Engineer: The target is the PB1 domain of Arabidopsis thaliana Auxin response factor 5.

Target sequence: RTYTKVQKTGSVGRSIDVTSFKDYEELKSAIECMFGLEGLLTHPQSSGWKLVYVDYESDVLLVGDDPWEEFVGCVRCIRILSPTE

Starting binder: QSEAALERKKAERMVRHMLHFVRQQLAAEGELTPETIRARSIARFEKRAPNPSEETRQIFEAQLRDVLAAQ

Backbone model:
Amino acid sequence: RTYTKVQKTGSVGRSIDVTSFKDYEELKSAIECMFGLEGLLTHPQSSGWKLVYVDYESDVLLVGDDPWEEFVGCVRCIRILSPTE
Amino acid sequence: QSEAALERKKAERMVRHMLHFVRQQLAAEGELTPETIRARSIARFEKRAPNPSEETRQIFEAQLRDVLAAQ
Repeated sequence: RTYTKVQKTGSVGRSIDVTSFKDYEELKSAIECMFGLEGLLTHPQSSGWKLVYVDYESDVLLVGDDPWEEFVGCVRCIRILSPTE
Repeated sequence: QSEAALERKKAERMVRHMLHFVRQQLAAEGELTPETIRARSIARFEKRAPNPSEETRQIFEAQLRDVLAAQ
């Protein structure tokens, strides 16, 4: 079982098991709940909040662009970016 | 810089992630060989990009070649 760090500047980081979720909707909802950001990651165009990840080659990418199963295999950590970042 | 350059970068990442996934899947199944990598990668690429641009097809072929050479 592999845990993935979720980080947000100014907050205590959390660890999650990405494989425990079935899709991006569940992942985003869980992260929103953990950080008190309900609704903000599922509507990034209006909120300005972004969810990005660092892959196994250290590239930073938006969460949601890959098929779920490919993302699960590539993700090394997740970062929440506020609208000012 | 150009729209074409951005599309190329997206294709490169898509192919890289797809080939990484194929190898992880095959390793978990105990089936990781050059032959199975090639077959499953072609099948998955055709499903993901059923009508790829020439550039996207060349990216796939080049990255697959590199993956196979590393086996």

Analyst: All structures and binding effects discussed here are computed, not measured.

Engineer: The first step is F21A+R44P in the binder. F21 rests against the target's E69 and E70, and R44 forms salt bridges with both. What happens?

Analyst: The pair ranks worse than the starting design, which remains the baseline. No reliable bound structure emerges. Alanine removes the ring, while proline removes a charge and may distort helix 2, so either edit could be responsible.

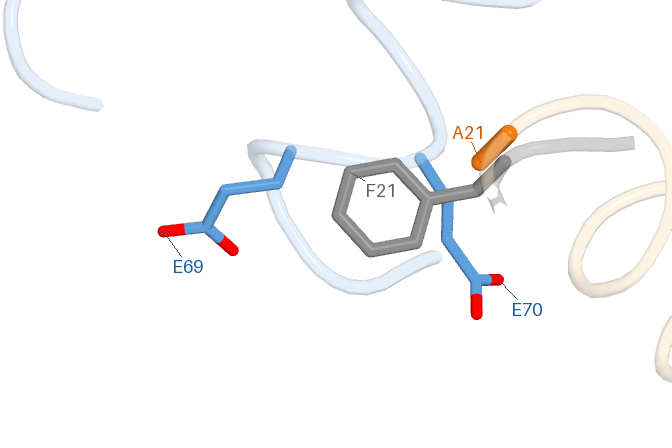
F21A is shown beside target E69 and E70, with the old side chain gray, the new one orange and target residues blue. Each close-up shows one of several predicted models, with close polar atoms joined by dashes; the description keeps to bonds found in a majority of the models.

Engineer: What about R13M, on binder helix 1? That arginine lies against target L61.

Analyst: It is predicted to stabilize the complex greatly and becomes the baseline. M13 touches target D59 as well as L61, and the binder's R16 and H17 gain packing against target Y56 and D66, respectively. An uncharged side chain probably sits more comfortably beside the leucine.

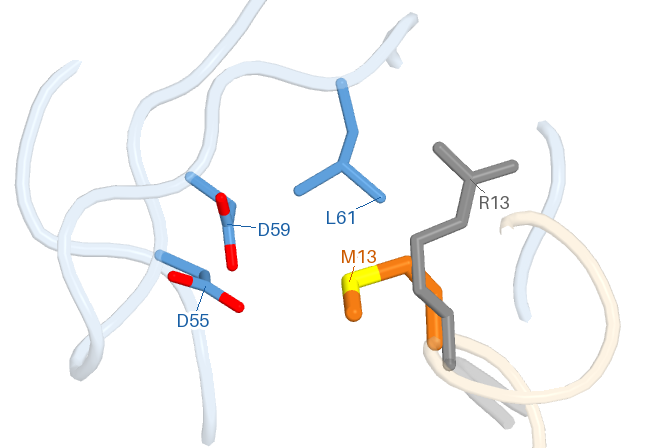
R13M is shown with target D55, D59 and L61.

Engineer: Binder H20 contacts target Y56 and C74 and hydrogen-bonds to the backbone of G73. How does H20F fare?

Analyst: It ranks far worse than the baseline, and the binder cannot be placed with confidence. Phenylalanine keeps an aromatic ring but lacks histidine's nitrogens, so the backbone hydrogen bond may be what matters.

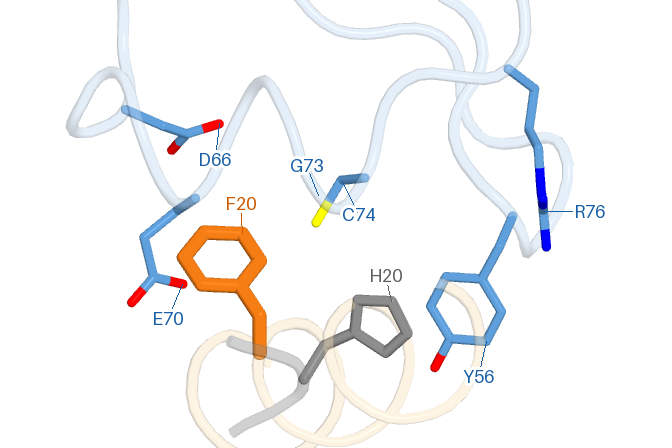
H20F appears among target residues including Y56, G73 and C74.

Engineer: Binder R16 forms salt bridges with target D55 and D59 and leans on Y56 and E57. What does R16Y do?

Analyst: The edit is predicted to destabilize the complex severely. Its binding geometry is uncertain, but a neutral ring is presumably a poor substitute for a positive charge among three acidic residues.

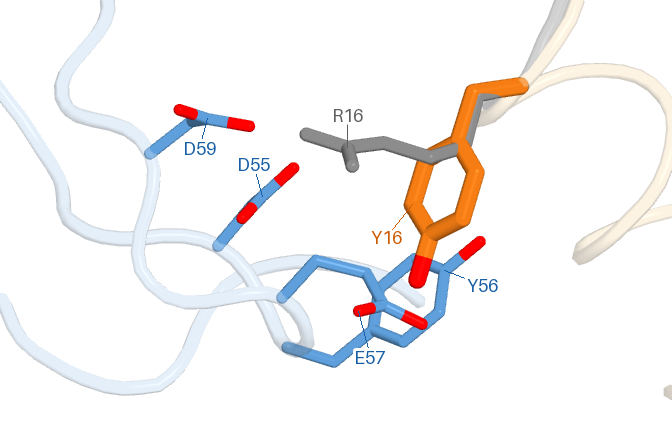
R16Y is laid onto the earlier design's pose beside target D55, Y56, E57 and D59.

Engineer: And F21S, replacing the binder ring that lies on the target's helical E69 and E70?

Analyst: That ranks far worse, with no dependable pose. Serine is probably too small to cover the carbon portions of those glutamates as phenylalanine can.

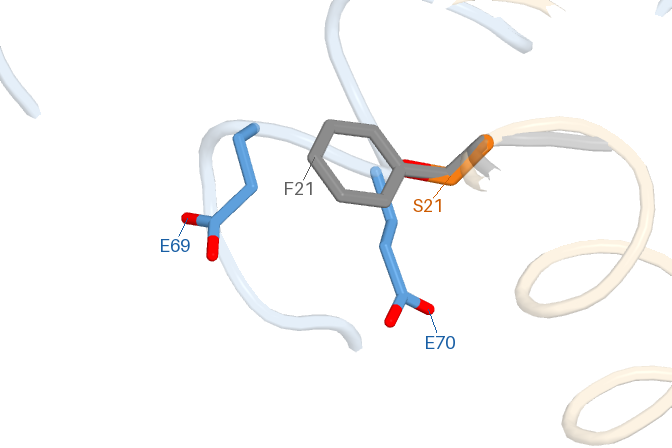
F21S is overlaid on the earlier pose near target E69 and E70.

Engineer: Take Q24L+R48T. Binder Q24 touches target G73 and hydrogen-bonds to its backbone. R48, on helix 2, contacts target P67 and pairs with E70.

Analyst: Together they are predicted to destabilize the complex strongly. The new contacts are unclear. Leucine's side chain cannot hydrogen-bond and threonine cannot form a salt bridge, so both edits plausibly cost something.

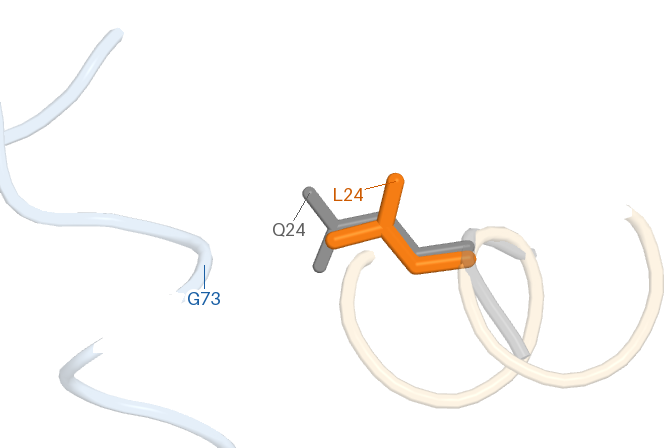
Q24L is superimposed on the earlier pose next to target G73.

Engineer: How about H17N+R44V? Binder H17 hydrogen-bonds to target D55 and D66 and nestles against L61, D66 and C74, while R44 bridges target E69 and E70.

Analyst: This step ranks far worse. N17 retains only the D55 bond and C74 contact, and V44 makes no lasting contact. Binder H20 also loses C74, although R48 gains a salt bridge to target D66. Weakening both helices' contacts likely outweighs that gain.

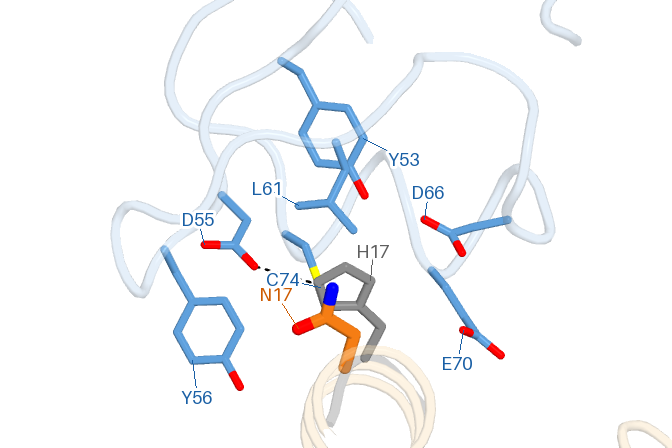
H17N is drawn with target residues including D55, L61, D66 and C74.

Engineer: What if the only edit is R44A, at the binder arginine paired with target E69 and E70?

Analyst: The design ranks worse. Alanine has no stable contact with the target, which suggests that the arginine's two salt bridges contribute in their own right.

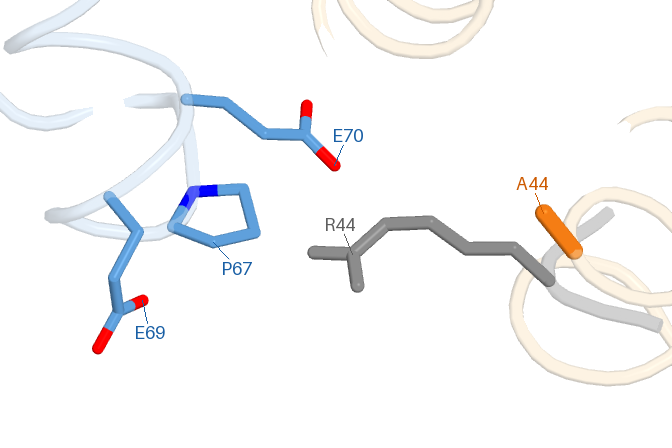
R44A is shown facing target P67, E69 and E70.

Engineer: Binder F21 sits against those same glutamates. How does F21N compare with the baseline?

Analyst: It ranks far worse and yields no trustworthy placement. As with serine, a smaller polar side chain seems unable to replace the ring's broad packing surface, even beside charged residues.

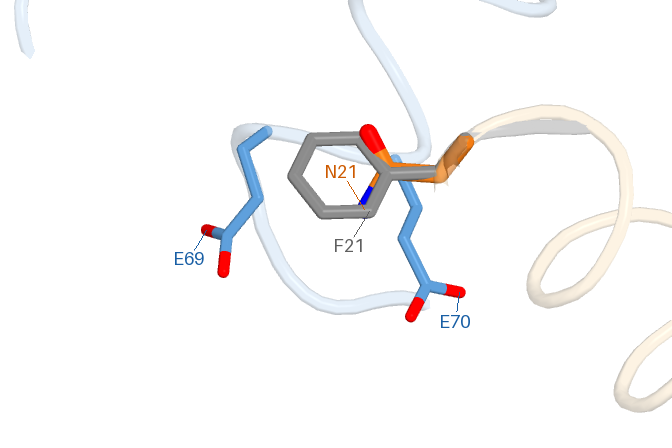
F21N is laid onto the earlier pose by target E69 and E70.

Engineer: Consider R16G+R44K. Binder R16 has its salt bridges to target D55 and D59, and R44 to E69 and E70.

Analyst: The combination is predicted to destabilize the complex greatly, and the bound arrangement is unresolved. Glycine removes a charged side chain and may loosen helix 1, while lysine keeps the charge with less reach. Their effects cannot be separated here.

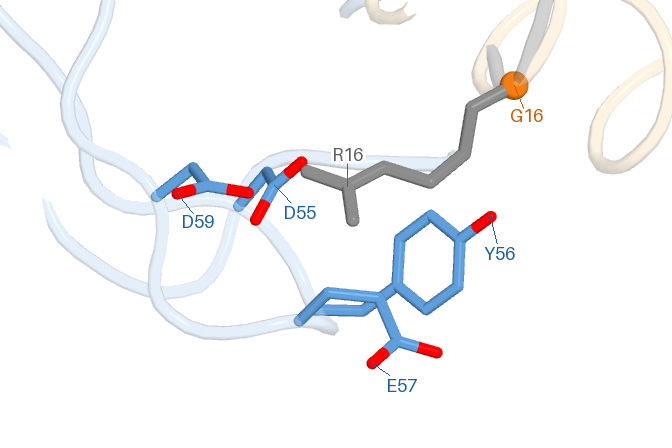
R16G is overlaid on the earlier pose with target D55, Y56, E57 and D59.

Engineer: What comes of K9R+H17N? Binder K9, on helix 1, forms a salt bridge with target D59. H17 bonds to target D55 and D66 and touches L61 and C74.

Analyst: It ranks worse, so the baseline still carries only R13M. R9 preserves the salt bridge and binder R48 gains one to D66, but N17 keeps just the C74 contact. The missing histidine hydrogen bonds are a plausible cause, though this step does not isolate them.

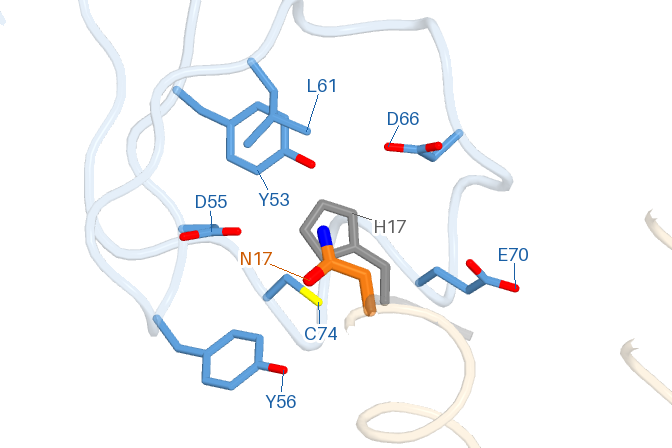
H17N appears near target D55, L61, D66 and C74.

Engineer: And M13Q+R16K? Binder M13 lies against target D59 and L61, while R16 pairs with D55 and D59 and touches Y56 and E57.

Analyst: This ranks better, and both edits enter the baseline. Q13 keeps the packing and adds a hydrogen bond to D59. K16 keeps arginine's contacts and adds a salt bridge to E57. These gains may outweigh the packing lost between binder H17 and target D66, and between binder H20 and target C74. Neither edit can be credited alone.

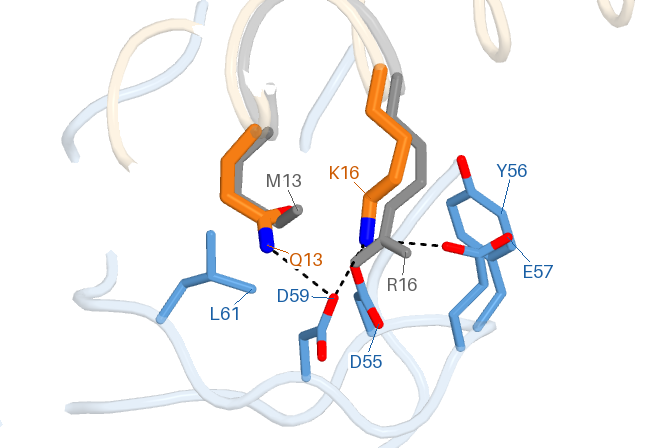
M13Q and R16K are shown with target D55, Y56, E57, D59 and L61.

Engineer: Binder K16 now pairs with target D55, E57 and D59. What is the effect of K16N?

Analyst: It is predicted to destabilize the complex sharply. N16 makes only a hydrogen bond to target Y56, and binder Q13 loses its bond to D59. Polarity without a positive charge appears insufficient for this acidic cluster.

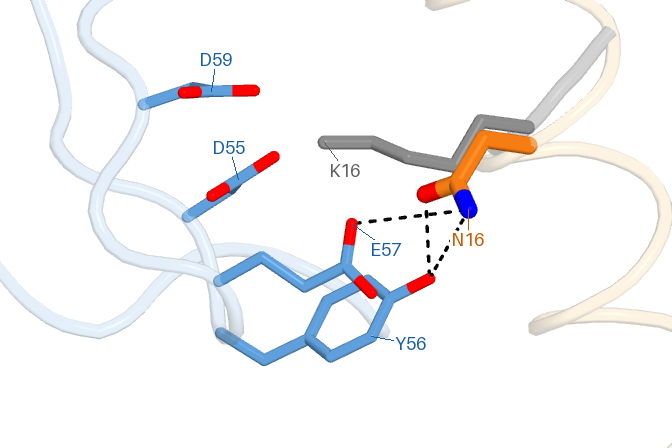
K16N is drawn beside target D55, Y56, E57 and D59.

Engineer: How does M18I+Q24V do? On binder helix 1, M18 only grazes target E70, and Q24 hydrogen-bonds to the backbone of target G73.

Analyst: The pair ranks far worse. I18 remains marginal to the interface, V24 has no persistent target contact, and binder Q13 loses its bond to target D59. Losing the G73 bond may explain this, but Q24 has not been edited alone.

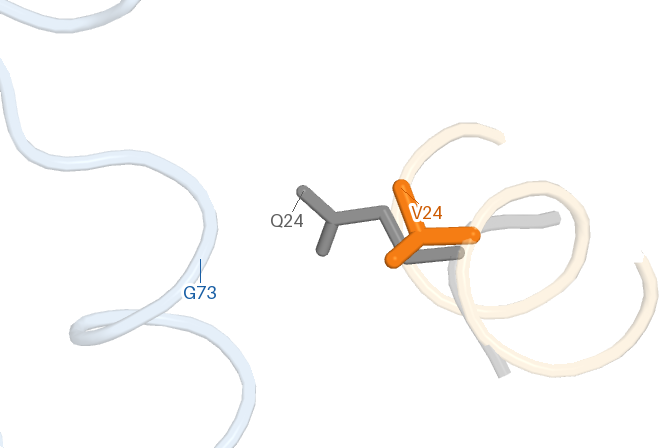
Q24V is shown next to target G73.

Engineer: What about H17I? The binder histidine bonds to target D55 and D66 and rests on L61 and C74.

Analyst: Isoleucine there is predicted to destabilize the complex greatly. It touches target D66, E70 and C74 but makes neither hydrogen bond, and binder Q13's bond to D59 disappears too. Nonpolar packing apparently cannot replace bonds to both aspartates.

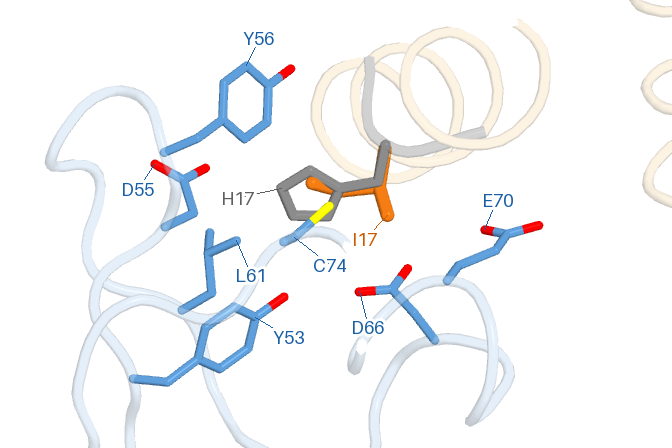
H17I appears among target residues including D55, D66, E70 and C74.

Engineer: And K16Y, at the binder lysine that bridges target D55, E57 and D59 and lies against Y56?

Analyst: It ranks far worse, leaving the baseline unchanged. No convincing pose is found, but the result fits the idea that this position needs a positive charge.

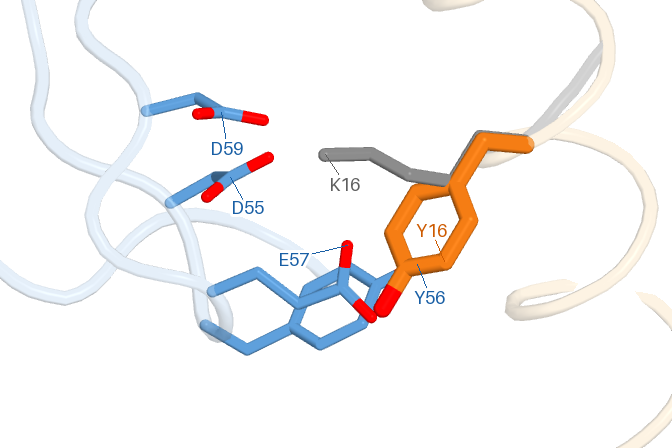
K16Y is laid onto the earlier pose beside target D55, Y56, E57 and D59.

Engineer: Which design is best overall?

Analyst: The one carrying R13Q+R16K relative to the start. It ranks far better than the starting binder, and its interface is predicted with confidence.

Final binder: QSEAALERKKAEQMVKHMLHFVRQQLAAEGELTPETIRARSIARFEKRAPNPSEETRQIFEAQLRDVLAAQ

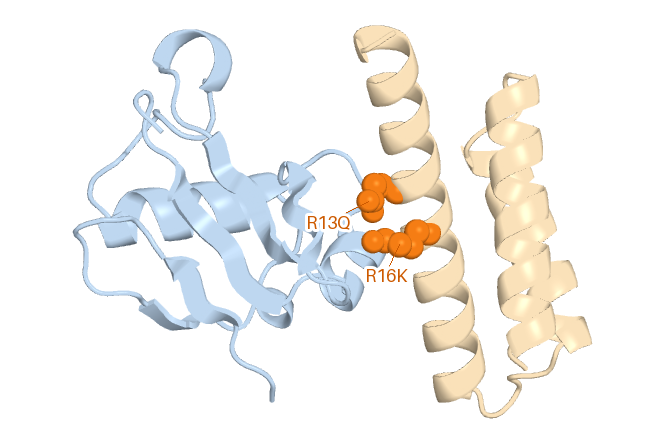
The whole final complex is shown with the target pale blue, the binder pale orange and side chains that differ from the start as orange spheres.

Engineer: What does this target want from a binder?

Analyst: The predictions favor positive charges facing two acidic patches, with hydrogen bonds and packing between them. On binder helix 1, position 16 suits lysine or arginine against target D55, E57 and D59. Position 13 suits a flexible, uncharged side chain beside target L61: methionine, or glutamine when accompanied by K16.

They also favor keeping binder H17 for target D55 and D66, H20 for the G73 backbone, and the F21 ring over E69 and E70, which R44 engages from helix 2. Binder Q24 and R48 look useful too, though that evidence comes only from paired edits.

The edits to avoid, by these predictions, are those that remove the charge at 16 or 44, make either histidine nonpolar, or put a small polar residue at 21.